Interviewer: The target is a cyclase from Actinomycetes, or possibly one domain of it: MPSFTVTTAVAAPVARAFALSLSVDAHAASLAHSGERAVAGVTTGQLAEGESVTWRARHFGVWFTMTSRITEHQPPHRFVDEQVAGPFQRWRHEHRFEMVPEGTLMVDHVDFAAPLGLLGRAVEALVLTRYMERLITRRSAWLAQALSEEAA

The starting minibinder is: QSLYDAILGAIFLLMSAYSNGRMSDDEYRDLARTLRDILRDPDLDDDERKAAIEALAAEIRRRFGQ

Computed backbone of the complex, before any changes:
């Protein structure tokens, strides 16, 4: 089962990192390079427990839609979003926010799988997983920068 | 376009066509297996592998749109 973890240091309090990470607007901005937009569900503001958003994004010339739902919610330290419709067999993204002396350590753990498991472990491990990890890293870096600018 | 970009393009094309209902389970399995076989073929160099993947991607676009 493909999985990865991205860890990001943020110079902001846990409550602010948590709140911005649930912002539909911040998510779209953090992945703007792929044309990421909310097109249905909660299309602006913050997602609450049980709420969904449908994303539209472009990767390698291919447009996707993916609907995610907040399935676990423990403010200000943790939430989980999961695909309820989209290109994966499964996608589960756990967001954790830990207090550290310098602010917050954001820990993003993703478990996912391509449909029907037919791509093989090598393709998933070397190519798809690496690409998805780079996307989450880009999102987390954007959030970290945005949070540090708000603190100023 | 690198070999890795061609591979990702084919993966996303397969996943998109399957997820929006235009590709059956059997069609997905067959095309995914073809991609995997291209990646595992020890007789292909990187340029040959990229060309085969691009041909596969073109076939998928022709049959399933996008």
């Amino acid at each position: 089962m493909p999985s990865f973890t991205v860890t990001t240091a943020v110079a902001a309090p846990v409550a602010r990192a948590f709140a911005l990470s649930l912002s539909v607007d911040a998510h779209a901005a953090s992945l703007a390079h792929s044309g990421e937009r909310a097109v249905a569900g909660v299309t602006t503001g913050q997602l609450a427990e049980g709420e969904s958003v449908t994303w539209r994004a472009r990767h390698f010339g291919v447009w996707f839609t993916m609907t995610s739902r907040i399935t676990e919610h423990q403010p200000p330290h943790r939430f989980v979003d999961e695909q309820v419709a989209g290109p994966f067999q499964r996608w589960r993204h756990e967001h954790r926010f830990e207090m550290v002396p310098e602010g917050t350590l954001m820990v993003d753990h993703v478990d996912f799988a391509a449909p029907l498991g037919l791509l093989g472990r090598a393709v998933e491990a070397l190519v798809l997983t690496r690409y998805m990890e780079r996307l989450i890293t880009r999102r987390s870096a954007w959030l970290a920068q945005a949070l540090s600018e708000e603190a100023a | 376009q690198s070999l890795y970009d061609a591979i990702l393009g084919a993966i996303f094309l397969l996943m998109s066509a399957y997820s929006n209902g235009r590709m059956s389970d059997d069609e997905y399995r067959d095309l995914a297996r073809t991609l995997r076989d291209i990646l595992r073929d020890p007789d292909l160099d990187d340029d040959e592998r990229k060309a085969a993947i691009e041909a596969l991607a073109a076939e998928i676009r022709r049959r399933f749109g996008q």

Designer: Every structure and every effect on binding here comes from computation, not experiment.

Interviewer: The first round mutates the binder from F to M at position 12. Does that cost us any binding?

Designer: Yes, predicted binding drops. From the first helix, F12 rests against target H59, F60, F64, L128 and Y131, while M12 keeps only F64 and Y131. That narrower coverage of a largely aromatic pocket may be the cost, despite new hydrogen bonds from binder Y4 to the target backbone. The start remains the working design.

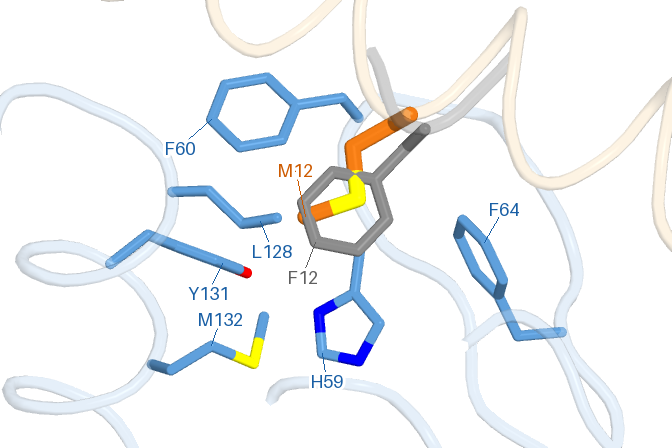
F to M at position 12 beside target H59, F60, F64, L128 and Y131, with the old side chain gray, the new one orange and target residues blue. In every panel, a dashed line is a polar contact in that particular model; a bond that most other predictions lack is treated as absent in the text.

Interviewer: With D to E at position 5, I to Y at 7, R to A at 36 and L to V at 39, would binding remain the same?

Designer: Yes, about the same in the prediction. E5 touches target F60 as D5 does. Y7 keeps target V127, reaches V123 and hydrogen-bonds to E124. On the second helix, A36 gives up a hydrogen bond to the target's L118 backbone, and V39 loses a faint touch on V123. Gains and losses may cancel, and none of these is kept.

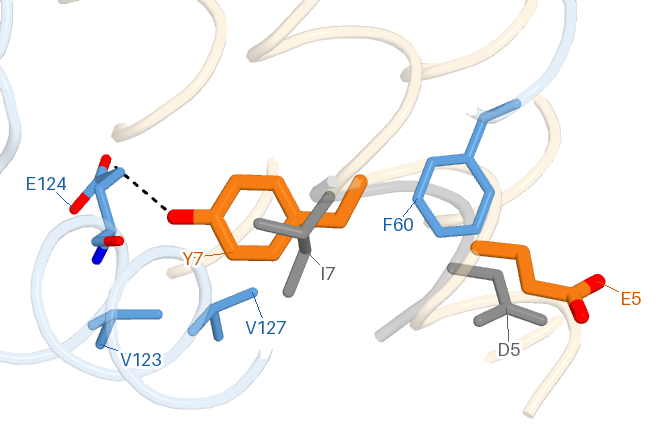
I to Y at position 7 and D to E at 5, with target F60, V123, E124 and V127.

Interviewer: Would F to E at position 12, with S to L at 19, strengthen the grip?

Designer: No, the predicted grip is far weaker, and both are dropped. The variant has no reliable placement, so I can't describe new contacts. Burying a charge in F12's nonpolar pocket is a plausible cause, but a larger side chain at 19, where serine meets target P87, could contribute.

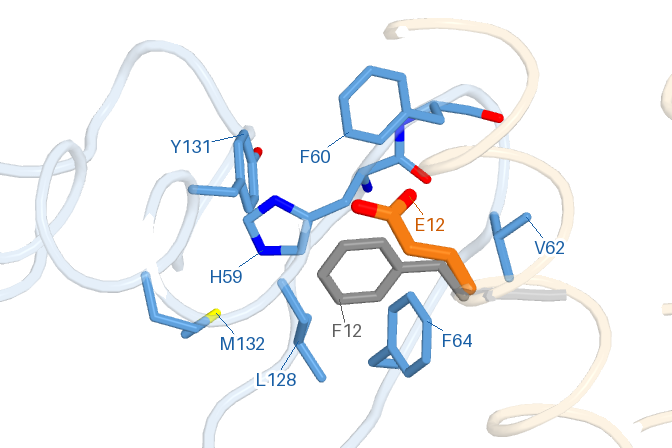
F to E at position 12, laid onto the earlier design's pose, near target H59, F60, F64 and Y131.

Interviewer: Would F to W at position 12 be preferred over the working design?

Designer: No, neither is predicted to bind better. W12 keeps target H59, F64 and L128, trading F60 and Y131 for V62, F88 and M132. The pocket seems to accept a bigger ring without rewarding it, so F12 stays.

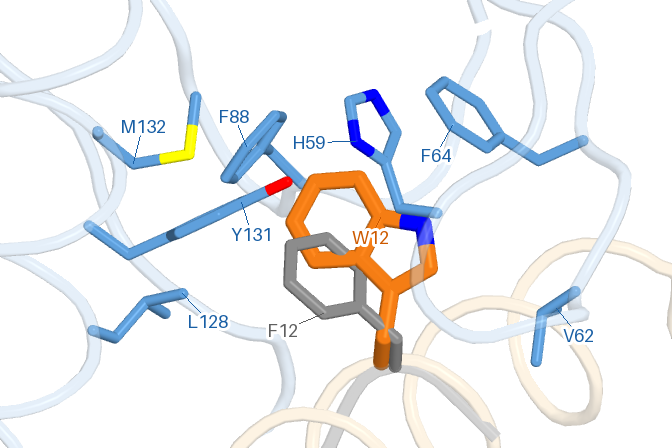
F to W at position 12 among target H59, V62, F64, F88, L128 and M132.

Interviewer: What's the verdict on L to D at position 8 with R to D at 29?

Designer: Very unfavorable: much weaker predicted binding. L8 lies against target F60, V127 and Y131, whereas D8 loses V127 and brings a charge to that oily surface. D29 lets go of target L116, as do binder Y18 and D25. Either mutation could be responsible, and neither is kept.

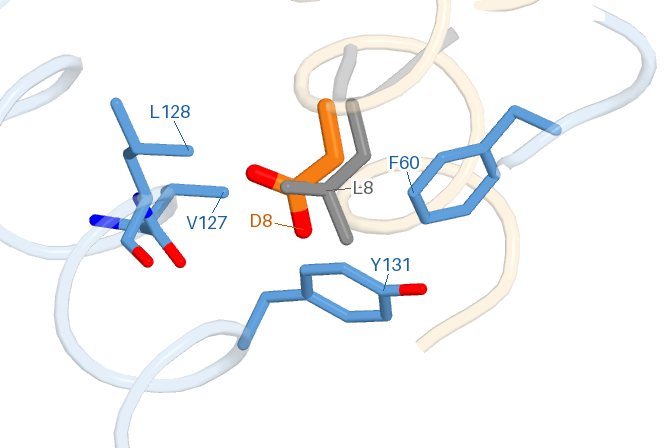
L to D at position 8, with target F60, V127, L128 and Y131.

Interviewer: How would you characterise F to I at position 12?

Designer: Impaired binding, as modelled, so we leave it behind. I12 retains target F60, F64 and Y131 but misses H59 and L128. Being hydrophobic apparently isn't enough, and this short, branched side chain may lack the reach.

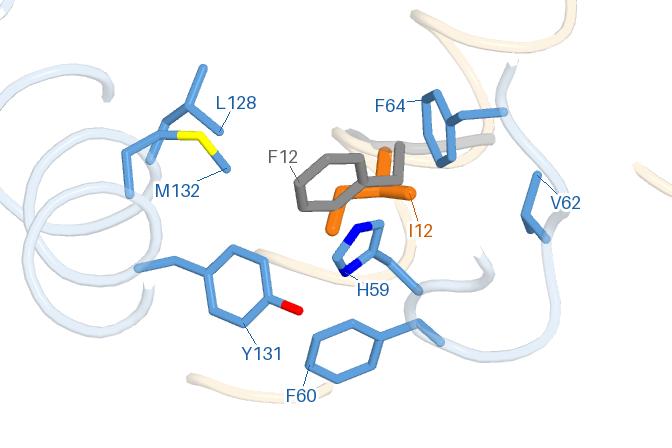
F to I at position 12, with target H59, F60, F64, L128 and Y131.

Interviewer: Do we pay anything for L to E at position 8, F to Y at 12, L to Q at 13 and R to K at 36?

Designer: Yes, a large loss is predicted, and the working design stands. No trustworthy arrangement of the complex emerges. The first-helix mutations all add polarity against nonpolar target residues, including V62 beside binder position 13. That may explain it, though I can't single one out.

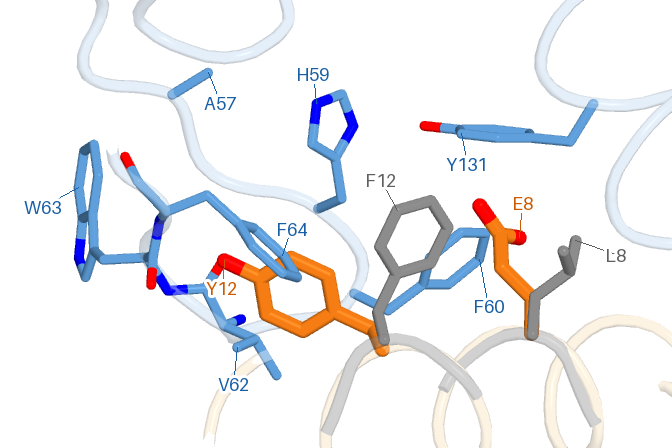
F to Y at position 12 and L to E at 8, laid onto the earlier design's pose, near target H59, F60, F64 and Y131.

Interviewer: If Y to R at position 28 and R to N at 61 were the only differences, would binding hold?

Designer: No, it is expected to fall sharply. Y28, on the second helix, hydrogen-bonds to the target's P115 backbone and lies against P115, L116 and L118. R28 keeps the bond and P115 but loses the leucines, and binder Y18, D25 and R29 also leave L116. I suspect that lost packing, although N61 also gives up a light touch on the target's F60 loop. Both are discarded.

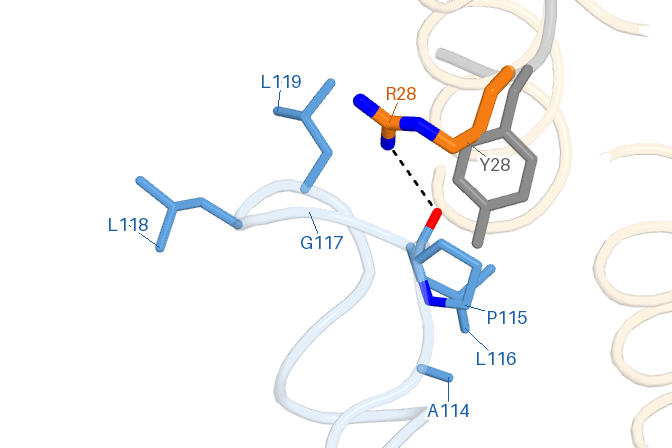
Y to R at position 28 beside target P115, L116 and L118.

Interviewer: Would L to F at position 13 and R to F at 61 tighten the binder's hold?

Designer: No, they loosen it in the prediction, so neither stays. F13 meets target V62 just as leucine does, and F61, on the third helix, has no stable contact where arginine grazes target F60, G61 and V62. Such small differences don't clearly explain the loss.

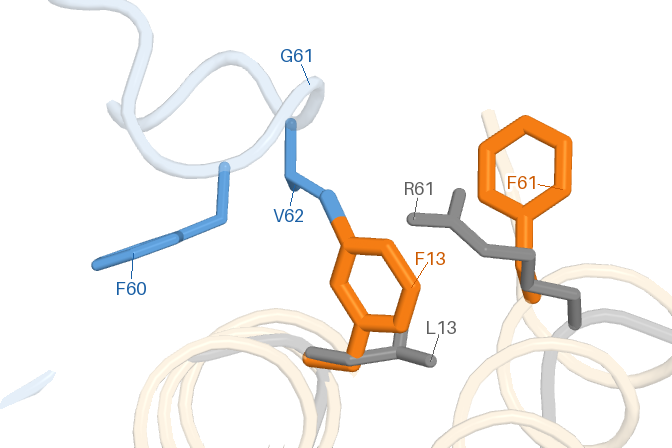
L to F at position 13 and R to F at 61, with target F60, G61 and V62.

Interviewer: Is Y to E at position 4 preferable to the working design?

Designer: Yes, it is predicted to bind better, and it becomes the working design. Near the start of the first helix, either residue touches target V127, but binder I7 and I11 now also reach target E124. The helix may seat better, and glutamate could suit the nearby target R130 and R134, though no salt bridge shows at this stage.

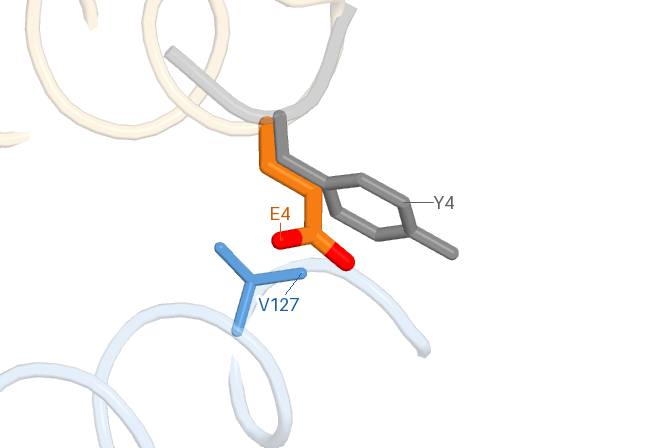
Y to E at position 4 next to target V127.

Interviewer: What's the binding verdict on E to W at position 4, M to V at 15, Y to F at 18 and R to W at 29?

Designer: Far weaker predicted binding, with no dependable bound structure, so all are set aside. In the working design, M15 reaches target P87, F88 and P115, while Y18 and R29 cover target L116. Valine may be too short to replace methionine, but the other mutations prevent a firm attribution.

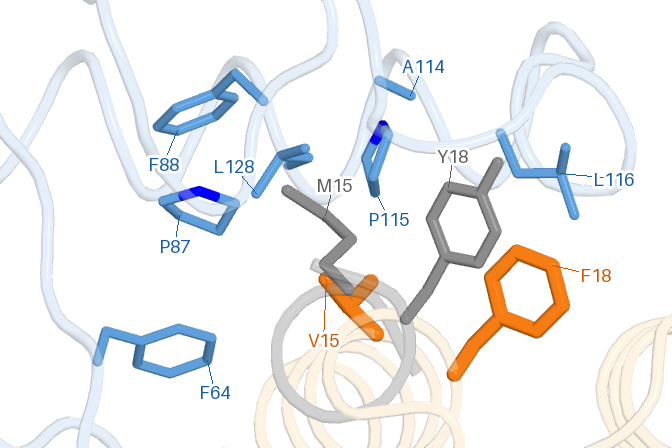
M to V at position 15 and Y to F at 18, with target P87, F88, P115 and L116.

Interviewer: Characterise E to Y at position 4, N to S at 20, L to A at 39 and I to V at 53.

Designer: Computed binding is impaired, and E4 stays. Y4 hydrogen-bonds to the backbone of target V127 and Y131, but binder I7 and position 39 both stop packing against target E124. Positions 20 and 53 make no lasting contact either way. This fits the earlier preference for glutamate at 4, without isolating it.

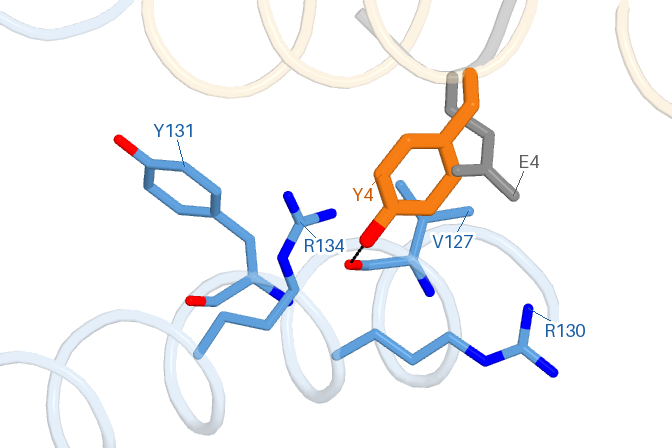
E to Y at position 4, with target V127, R130, Y131 and R134.

Interviewer: Is there a cost to D to Q at position 5, I to N at 7, S to L at 16 and R to I at 36?

Designer: Yes, predicted binding is weaker, and nothing carries forward. Q5 keeps target F60, L16 settles against V62 and F64 where serine only brushes them, and I36 finds L119. However, N7 loses target E124, and binder E4 slips off V127. The losses at that end of the helix may outweigh the added packing.

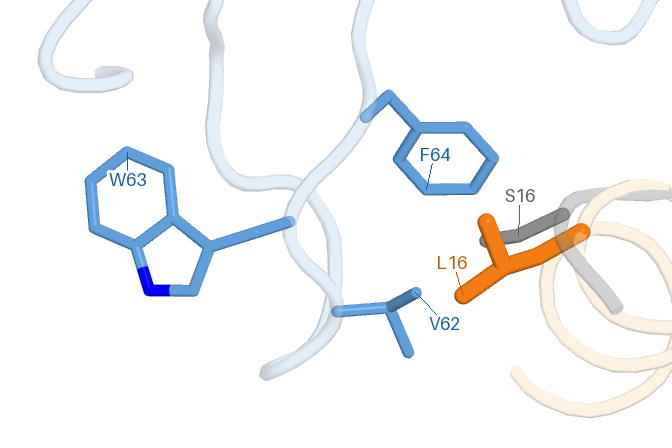
S to L at position 16 beside target V62, W63 and F64.

Interviewer: With G to Y at position 9 alone, would binding stay the same?

Designer: Yes, it is predicted to stay roughly level. Glycine hardly meets target F60, while tyrosine lies against F60 and V62. There seems to be room for a ring here but little to gain, so G9 remains.

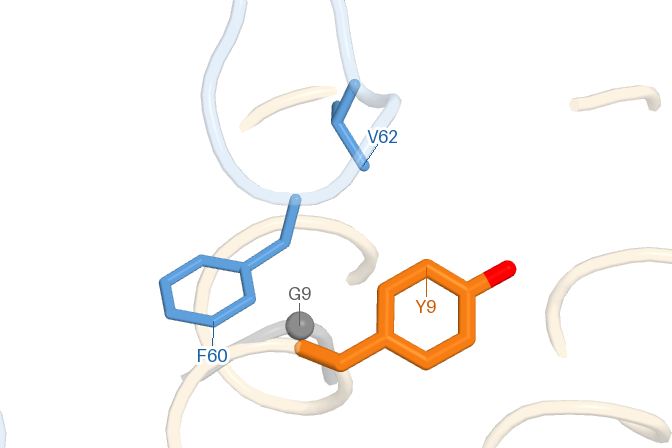
G to Y at position 9, with target F60 and V62.

Interviewer: Would F to M at position 12, D to N at 25, L to E at 39 and R to Y at 61 strengthen the grip?

Designer: No, the modelled grip weakens, and the set is dropped. M12 loses target H59, V62 and L128, and E39 puts a negative charge beside target E124, which probably repels it. N25 still touches target L116, while Y61 makes no steady contact. Reduced pocket coverage and repulsion could both matter.

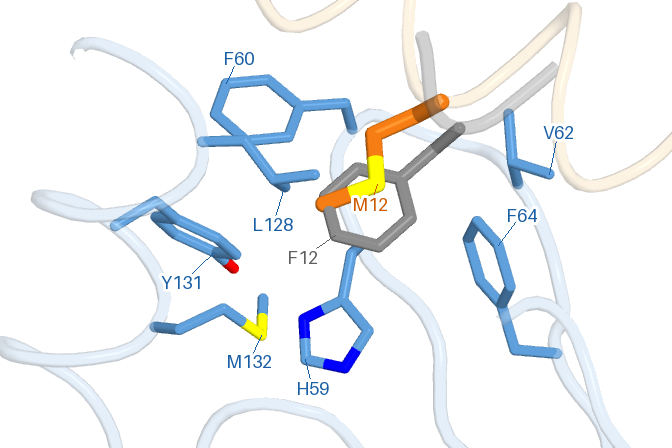
F to M at position 12, with target H59, F60, V62, F64, L128 and Y131.

Interviewer: Would R to A at position 36 with L to N at 39 be preferred for engaging the target?

Designer: Yes, better binding is predicted, and both join the working design. L39 only leans on target E124, whereas N39 hydrogen-bonds to it and packs against V123. R36 merely skims target L118 and E124, while A36 bonds to E124 through its backbone, and binder L35 now meets E124 as I7 leaves it. Neutral hydrogen-bond donors appear to suit this carboxylate, though the credit belongs to the pair.

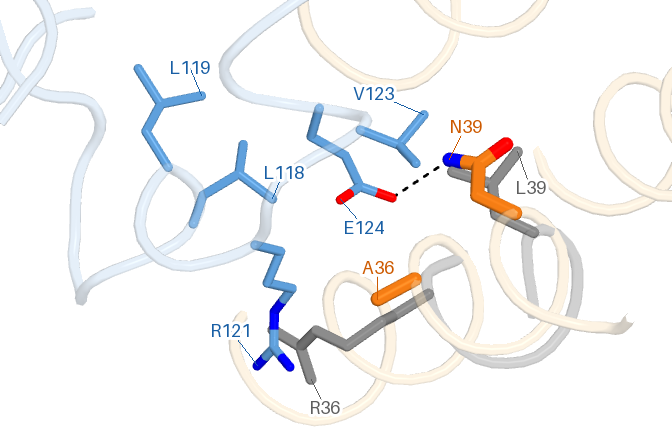
L to N at position 39 and R to A at 36, with target L118, R121, V123 and E124.

Interviewer: And the verdict on A to V at position 10, F to M at 12, S to D at 16 and R to K at 49?

Designer: Favorable: stronger predicted binding, so all are kept. This time M12 holds target H59, F60, V62, F64 and Y131, giving up only L128. D16 packs against target V62 and F64, where serine only skirts V62 and W63. Positions 10 and 49 stay clear of the target. Methionine's broader coverage may be why it is tolerated here, but no mutation can claim the gain alone.

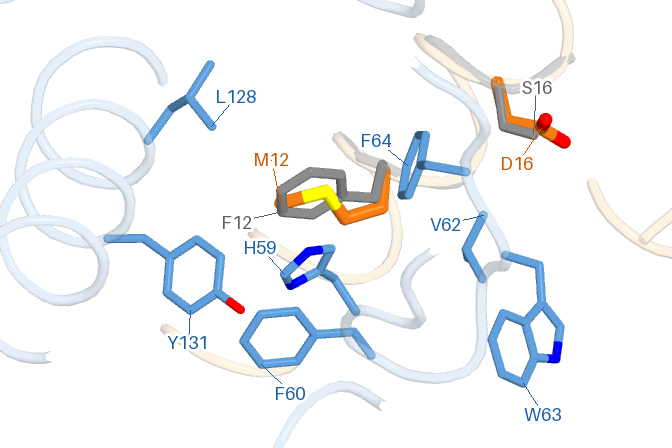
F to M at position 12 and S to D at 16, with target H59, F60, V62, F64 and Y131.

Interviewer: Which design comes out best overall?

Designer: That last one, which is predicted to bind far better than the start and has a confidently modelled interface. It carries E4, V10, M12, D16, A36, N39 and K49: QSLEDAILGVIMLLMDAYSNGRMSDDEYRDLARTLADINRDPDLDDDEKKAAIEALAAEIRRRFGQ

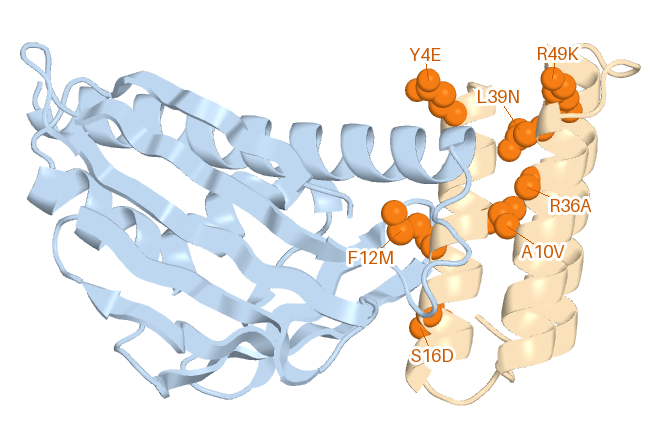
The final complex, with the target pale blue, the binder pale orange and side chains that differ from the start as orange spheres.

Interviewer: So what does this target want from a binder?

Designer: The predictions favor a hydrophobic first-helix face, with binder I7, L8, I11 and L13 covering target F60, V62, V127, L128 and Y131, and M15 reaching P87, F88 and P115. Position 12 needs broad nonpolar coverage of its pocket. Phenylalanine and tryptophan perform alike there, while methionine loses on its own and appears in an improved design only alongside other mutations, including D16.

They also favor keeping binder Y18, Y28 and R29 around the target's P115 to L119 loop, with Y28 supplying both a ring and a backbone hydrogen bond. At the edges, they favor glutamate at binder position 4, which forms a salt bridge with target R130 in the final model, and a small A36 paired with N39, a neutral hydrogen-bond partner for target E124.

Judging partly from combined mutations, they disfavor charges at binder positions 8 and 12, an acid at 39 and loss of packing on target L116. Extra bulk alone, as at position 9, brings no predicted benefit.